Designing a minibinder for PTS sugar transporter subunit IIA

The target is PTS sugar transporter subunit IIA from Eubacteriales.

Target sequence: MMDIASVLKKDRIILDLDAKDKNEALAKLTDLLFESGALNDKDAFLGDVLSREEISTTGIGNGIAIPHGKSLSVKETTVAIGRLKNETEWESVDGKPVKLVVLLAVNEADKTGVHVKLLSNMARKLASEENCKRLLDAKDADEIIKIFGE

Starting binder: FKEFARYAKRAISGNSDDPKRILWLIYLILLERYDEEQEEEMKRRGLTSEEDVKRLIAKYVKKASEKFDELLREYKSGEDLRVIFEEVVSQ

This is the structural model for those sequences.
């Protein structure tokens, strides 16, 4: 089973991300993906993420959002994780701001259910309130990776 | 098409936070599952115009929302939410 831990890299995790709003948070995480070699075209990827966000909010509650995009601009399927320095508005289902953003970047050429499989794996981890708290309290990127690998 | 997601969010608003969170995860997974079907239909039919793409997106968002409403009714009738969740995530 493909899981989030198998596509996480430490250089794509930031635990003190400074962003004033949702759009800046997404743009900075997209920049991180681009600068770490995951994207051919950051504007195309960010555009897809924002379009999906317009269909439905990815703020799932407990201070967590799981935005995602699927694009030919993604070289290999991966994840960027940002814990925000300051909570930000995200239109979350529980009406609370977001502090942890898990941005899924899926290579569009990976068509046979990769996006759904990764999203489902992430959802299993995030269905646990204990895991959500552990992620929000994690001291470093290694703890984040450990939690998703369990 | 974002009207369907607003309706879905409204439909779960009466639940406590934990069921609400799990139901929203279900909805997001359904949206992506039907997005895969939408992409296959778009490619099969050769659709490229902005209007055709928007109509198809609306069609499949509606399908996902209808499936979500079905699952929500099962939950409200007493079905175990964890069973519903596992059915969705295991597909």

All structures and outcomes here are computed predictions, not laboratory measurements.

Mutant 1. The binder's Glu39 and Glu86 form salt bridges with the target's Lys70 and Arg124, respectively. What do E39A and E86D do? Prediction: computed binding goes far down, with no reliable pose. Alanine removes one charge and aspartate shortens the reach of the other, so either substitution could cost a bridge.

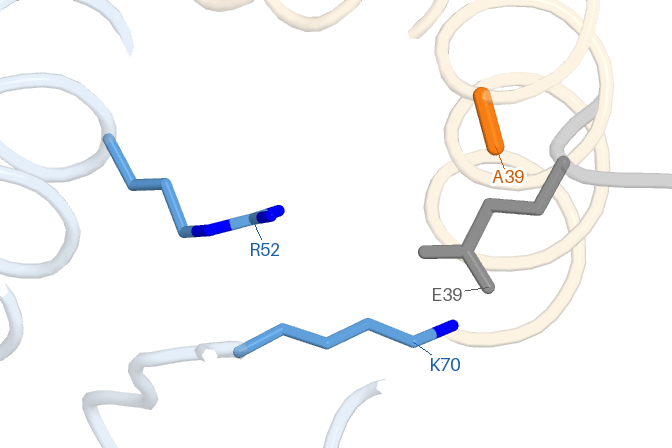
E39A beside target Arg52 and Lys70, with the old side chain gray, the new one orange and target residues blue. These views use one predicted model apiece and draw its polar contacts as dashes; the text counts only contacts that most of the models share.

Mutant 2. The binder's Ala5 makes no steady contact, Leu25 lies against target Ile60, Ala123 and Ala127, and Arg82 grazes Ala127. How do A5K, L25I and R82K fare? Prediction: the mutant ranks far lower, and its placement is uncertain. Isoleucine branches nearer the backbone than leucine and may fit this nonpolar patch poorly, though it is not tested alone.

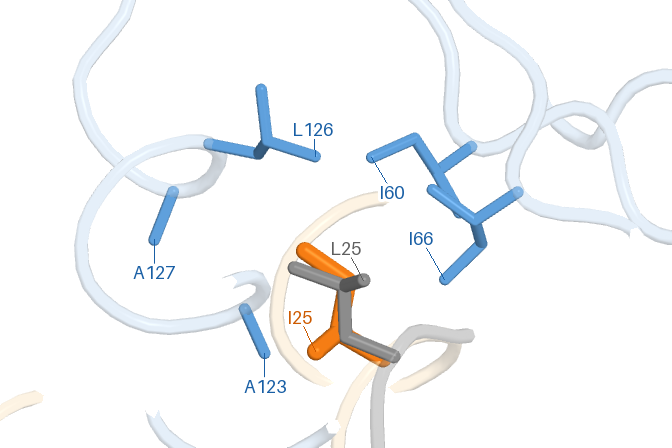
L25I with target Ile60, Ile66, Ala123, Leu126 and Ala127.

Mutant 3. What follows from K9Q, L28Y and F85Q? The binder's Lys9 brushes target Glu91, Leu28 rests on Ile66, and Phe85 covers Ala123, Arg124 and Ala127. Prediction: a large drop in computed binding, without a dependable pose. Tyrosine may crowd Ile66, and polar glutamine may be a poor cover for the target's alanines.

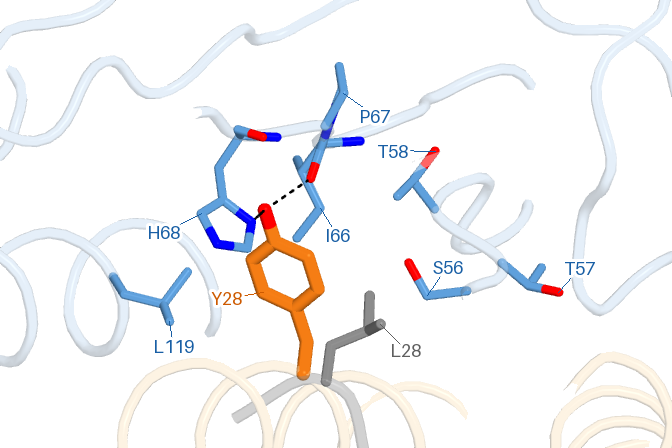
L28Y near target Thr57, Thr58, Ile66, His68 and Leu119.

Mutant 4. The binder's Lys20 lies on target Val93, while Arg21 contacts Gly61, Asn62 and Ala127 and hydrogen-bonds to the backbone of Leu126 and Ala127. What happens with K20D and R21Q? Prediction: the mutant ranks much lower, and no trustworthy complex emerges. Both substitutions shorten a side chain and remove a positive charge, and glutamine may not reproduce arginine's backbone bonds.

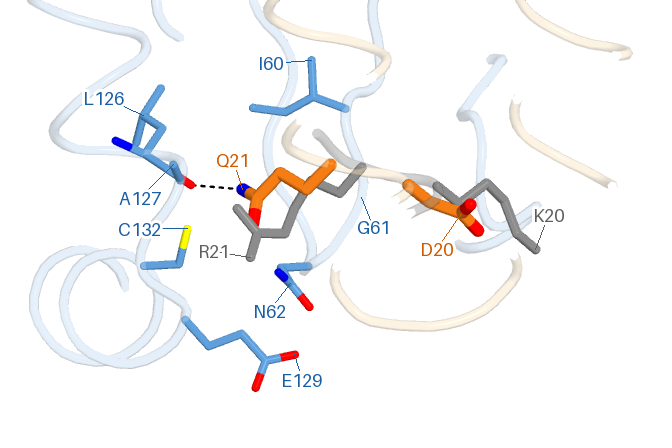
R21Q and K20D with target Gly61, Asn62, Leu126, Ala127 and Glu129.

Mutant 5. What if the same two residues change through K20Y and R21M, together with L31N at a position without steady target contact? Prediction: computed binding again goes far down, leaving the pose unresolved. Methionine's side chain cannot donate hydrogen bonds, which fits a need for Arg21, but Lys20 is replaced in both mutants too.

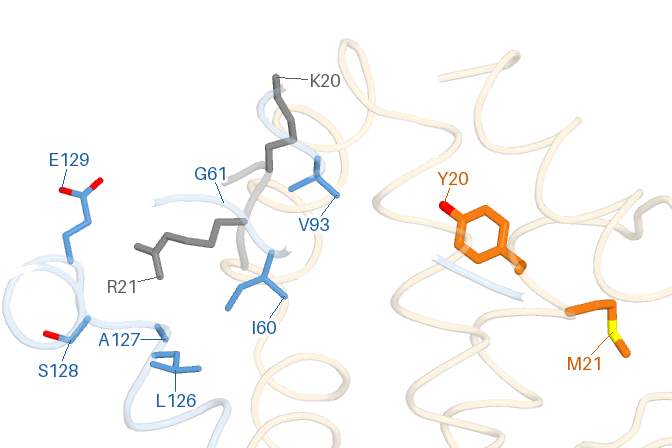
R21M and K20Y, laid onto the earlier design's pose, near target Ile60, Val93, Leu126 and Ala127.

Mutant 6. The binder's Lys9 grazes target Glu91, Leu25 sits on the Ile60 patch, and Glu36 hydrogen-bonds to the backbone of Gly113. Where do K9Y, L25I and E36F lead? Prediction: to a far lower rank and no reliable pose. Phenylalanine cannot make the Gly113 bond, and the return of L25I adds to the suspicion around position 25.

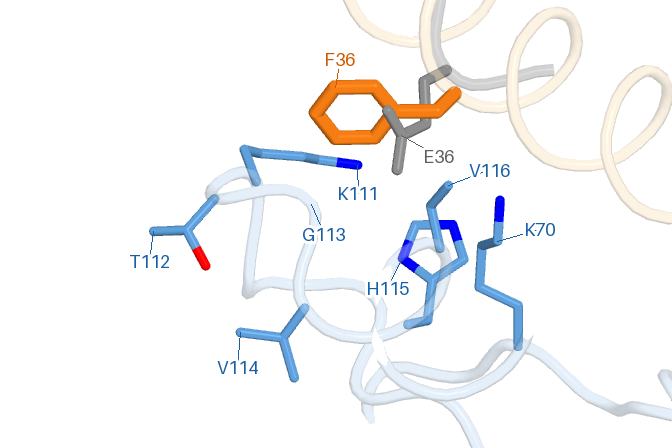
E36F with target Lys70, Thr112, Gly113 and His115.

Mutant 7. The binder's Asp18 and Lys43 sit near like charges, target Glu129 and Lys111, while Asp35 pairs with Lys70. What comes of D18F, D35E and K43Y? Prediction: computed binding is about level. Glu35 pairs with target Arg52 instead, Phe18 skims Ala127, and Tyr43 holds no steady contact. Removing the like charges brings no net gain in this combination, so the starting binder remains the best design so far.

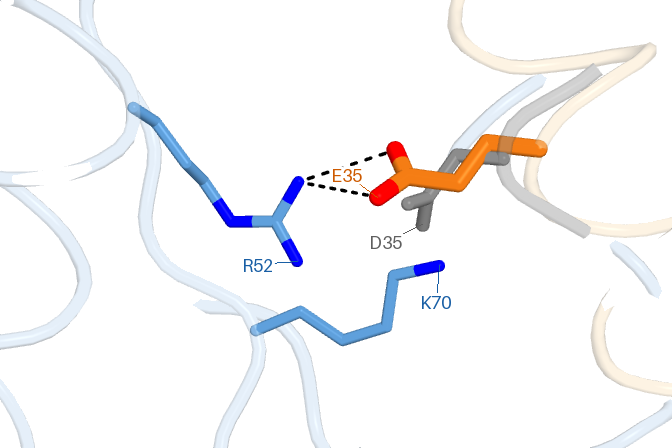
D35E with target Arg52 and Lys70.

Mutant 8. The binder's Lys2 leans on target Ile55, and Val89 on Ser120 and Arg124. How do K2R and V89A affect the ranking? Prediction: the mutant ranks higher and becomes the best design so far. Arg2 forms a salt bridge with target Glu54, while Ala89 only grazes its neighbors. Binder Tyr27 also gains a hydrogen bond to target Ser56. The new bridge is a plausible cause, though the substitutions are not separated.

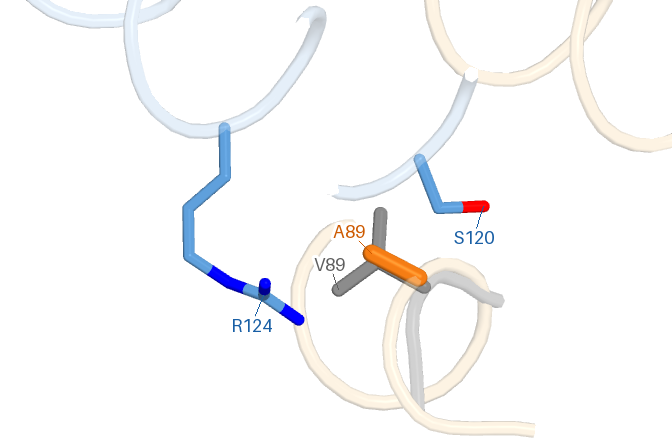
V89A with target Ser120 and Arg124.

Mutant 9. The binder's Phe1 brushes target Ile55, Leu25 contacts Ile60, Ala123 and Ala127, and Leu28 contacts Ile66. What is the effect of F1A, L25Y and L28F? Prediction: computed binding goes down steeply, and the binder cannot be placed with confidence. Aromatic rings may be too bulky here, as every mutant replacing either leucine has ranked far lower, albeit with other substitutions present.

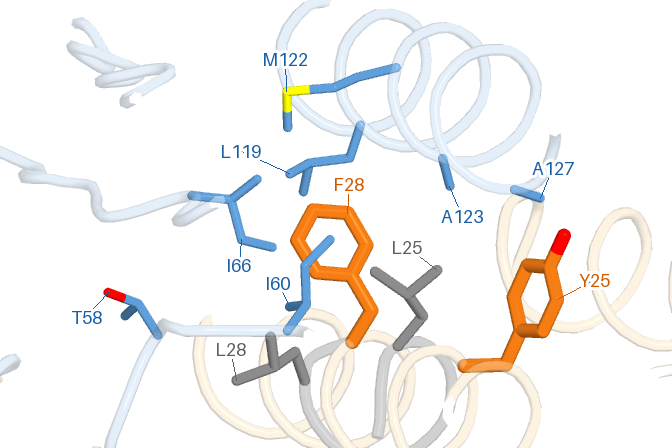
L28F and L25Y with target Ile60, Ile66, Leu119, Ala123 and Ala127.

Mutant 10. What do K9R, N15L and F85L change? The binder's Lys9 and Asn15 now lack steady contacts, and Phe85 spans target Ala123, Arg124 and Ala127. Prediction: computed binding goes up, and all three are carried forward. Arg9 lightly touches target Thr57 and Glu91 through Val93, Leu15 makes no steady contact, and Leu85 keeps Ala123. Binder Arg21 gains a salt bridge with target Glu129. A smaller nonpolar residue at 85 may let the helices settle differently, but the credit cannot be divided.

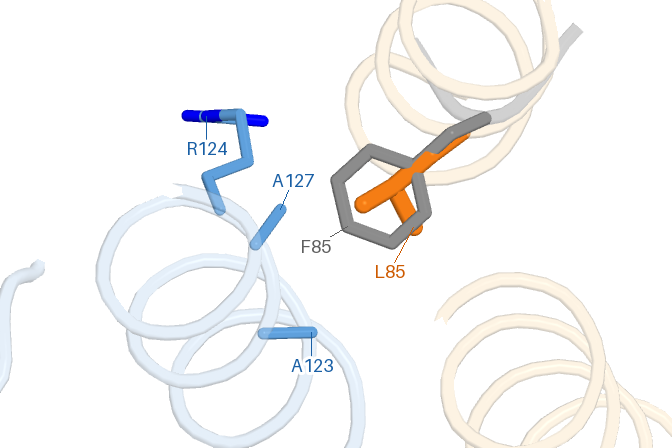
F85L with target Ala123, Arg124 and Ala127.

Mutant 11. In the best design so far, Asp35 and Leu81 have no steady target contact, while Ala89 meets target Ser120 and Arg124, hydrogen-bonding to the latter through its backbone. How do D35K, L81P and A89V compare? Prediction: the mutant ranks higher, and all three are kept. Val89 rests on the same residues without that bond, and Lys35 and Pro81 make no steady contact. Elsewhere, binder Arg9 bonds to the backbone of target Ser92, Leu25 reaches Leu126, and Ile29 reaches Leu119, so the gain may be indirect.

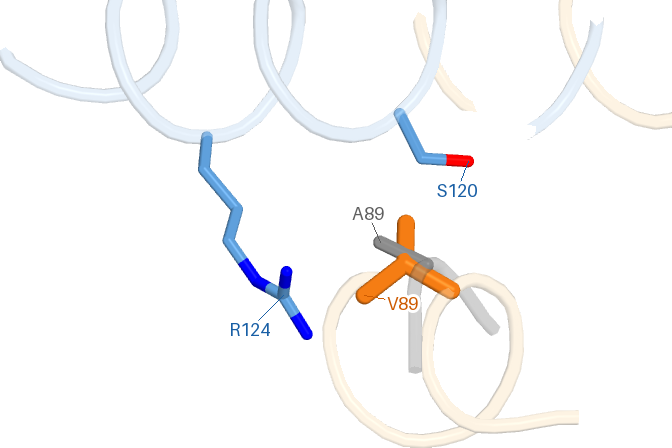
A89V with target Ser120 and Arg124.

Mutant 12. The binder's Tyr7 and Arg73 hold no steady contacts, and Val89 lies on target Ser120 and Arg124. Do Y7F, R73K and V89A matter? Prediction: the rank hardly moves, and none is adopted. Ala89 keeps Arg124, while Phe7 and Lys73 still lack contacts. Valine's extra bulk seems to add little.

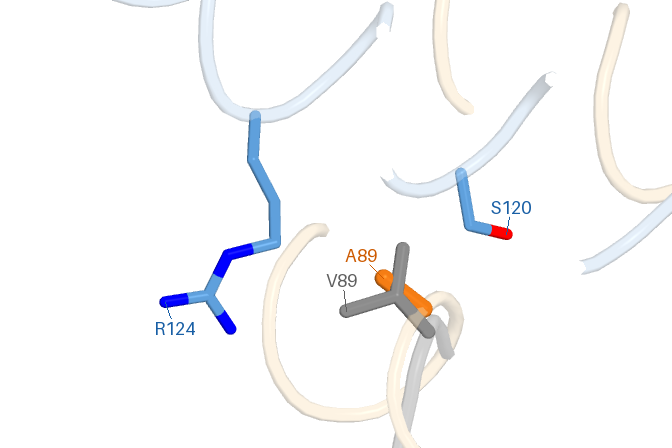
V89A beside target Ser120 and Arg124.

Mutant 13. What happens when V89A joins I57E and E70R? The binder's Ile57 touches target Ile55, and Glu70 has no steady partner. Prediction: computed binding stays about the same. Neither Glu57 nor Arg70 holds a contact, and Ala89 meets target Ser120 and Arg124, regaining its backbone bond. Binder Ala5 now touches target Ile55, perhaps compensating for Ile57.

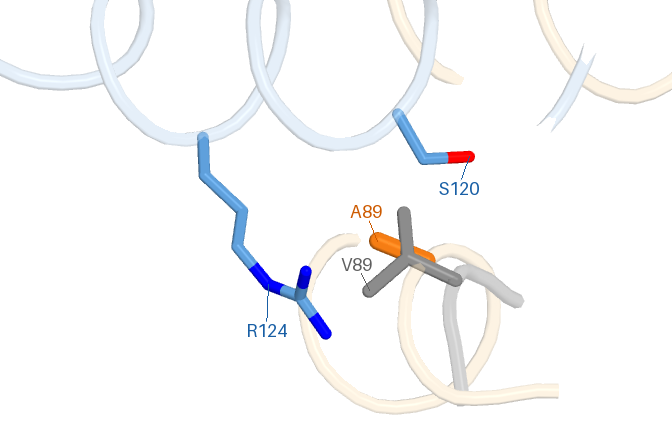
V89A and the target's Ser120 and Arg124.

Mutant 14. The binder's Val61 only skims target Ile55. What does V61G do alongside V89A? Prediction: the mutant ranks about even with the best design so far and does not replace it. Gly61 loses that touch, while Ala89 retains target Ser120 and Arg124. Glycine tends to destabilize helices, but no net cost shows here.

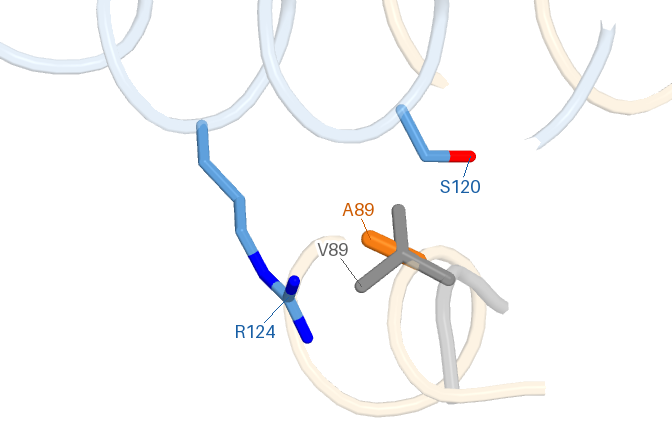
V89A next to target Ser120 and Arg124.

Mutant 15. The binder's Tyr27 grazes target Ser56, Glu40 hydrogen-bonds to Thr112, and Lys67 has no steady contact. How do Y27Q, E40L and K67I fare? Prediction: computed binding goes down. Gln27 hydrogen-bonds to target Ser56, Leu40 just brushes Thr112, and Ile67 makes no contact. Binder Ile12 and Lys20 lose target Val93, and Arg21 loses Ile60, which may explain the decline.

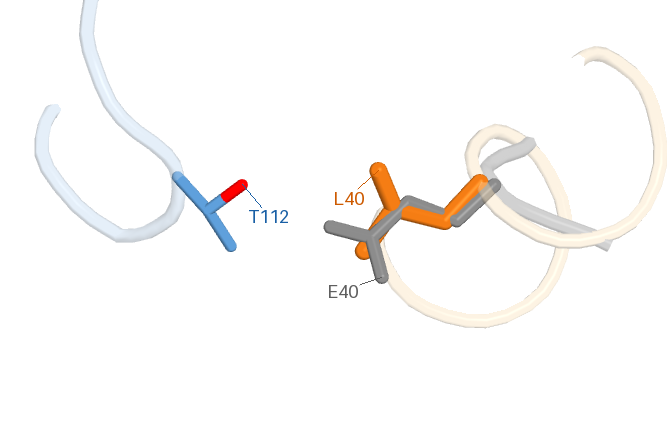
E40L with target Thr112.

Mutant 16. What about E40L, at the residue bonded to target Thr112, paired with E70R at a position without contacts? Prediction: the rank is essentially unchanged, and neither is kept. Leu40 lies against target Thr112, and Arg70 finds no partner. Nonpolar contact can apparently replace the hydrogen bond, so E40L alone is unlikely to explain the previous drop.

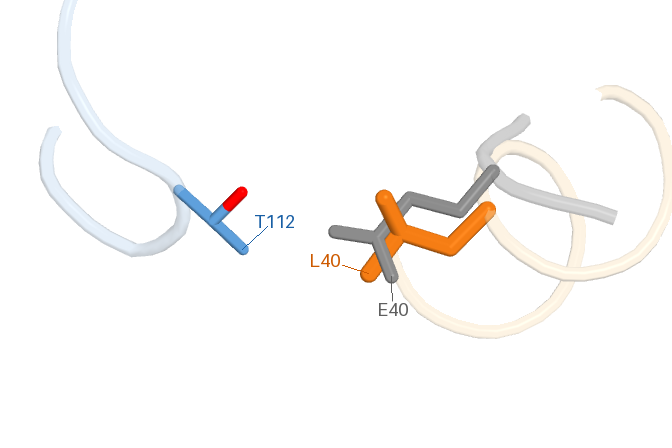
E40L beside target Thr112.

Mutant 17. The binder's Asp18 sits near the like-charged target Glu129, Tyr27 grazes Ser56, and Glu39 now only brushes Lys70. What do D18N, Y27L and E39S bring? Prediction: this mutant ranks lower. Asn18 and Leu27 lightly touch the same neighbors, and Ser39 has no steady contact. The binder's Ile12 loses target Val93, Arg21 loses Ile60, and Leu25 trades Leu126 for Ala127. These shifts may outweigh any relief of charge repulsion.

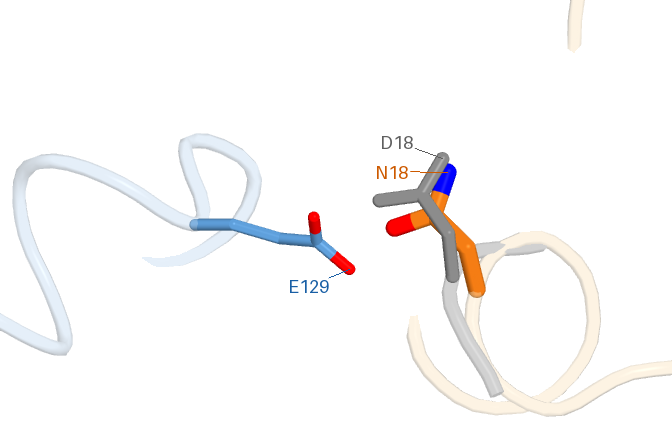
D18N with target Glu129.

Mutant 18. What results from Y27Q, near target Ser56, with V89A, against Ser120 and Arg124? Prediction: computed binding holds roughly steady, and neither is retained. Gln27 grazes Ser56, and Ala89 keeps both neighbors. With Y27Q and E40L each tolerated in other company, the decline in mutant 15 may stem from K67I or from the combination, and the contacts do not settle which.

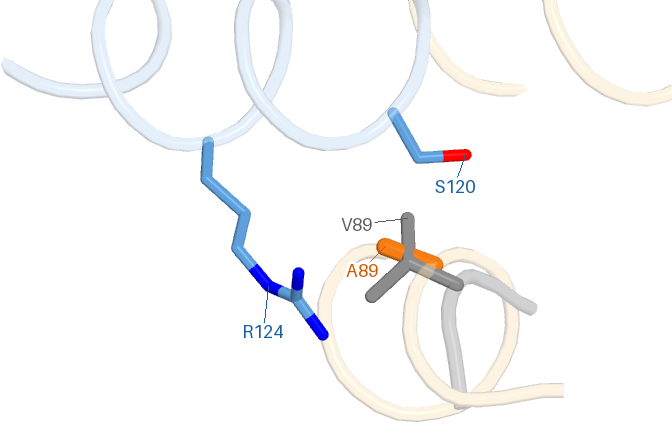
V89A against target Ser120 and Arg124.

The best design overall is mutant 11, which carries K2R, K9R, N15L, D35K, L81P and F85L, with valine restored at 89. It ranks far higher than the starting binder, and its interface is predicted with confidence.

Final binder: FREFARYARRAISGLSDDPKRILWLIYLILLERYKEEQEEEMKRRGLTSEEDVKRLIAKYVKKASEKFDELLREYKSGEDPRVILEEVVSQ

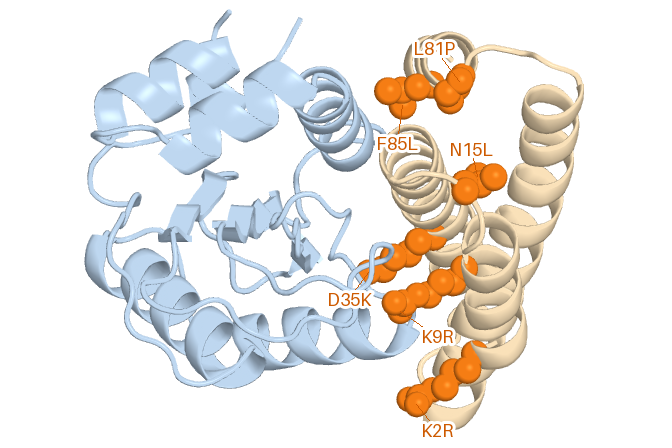
The whole final complex, with the target pale blue, the binder pale orange and side chains that differ from the start as orange spheres.

The predictions favor a nonpolar core on the binder's second helix. Trp24 covers target Thr57, Ile60 and Val93 and bonds to the Thr57 backbone. Leu25 meets Ile60, Ala123 and Leu126, Leu28 meets Ile66, and Ile29 meets Leu119. From the fourth helix, Leu85 adds a nonpolar contact with target Ala123, and either valine or alanine serves at 89.

Around this core, the predictions favor long polar side chains. The binder's Arg21 and Arg9 bond to the target backbone at Leu126 and Ala127 and at Glu91 and Ser92, respectively, and Arg2 pairs with Glu54. Binder glutamates answer the target's positive charges: Glu32 with Arg52, Glu36 with Lys70, and Glu86 with Arg124. Trp24 and Glu32 are never varied, so their importance is inferred from contacts alone.

The predictions argue against aromatic residues at binder positions 25, 28 and 36, isoleucine at 25, glutamine at 85, replacing Lys20 and Arg21 together, and combining E39A with E86D. Each warning comes from mutants with several substitutions, so it marks a risk without establishing a single cause.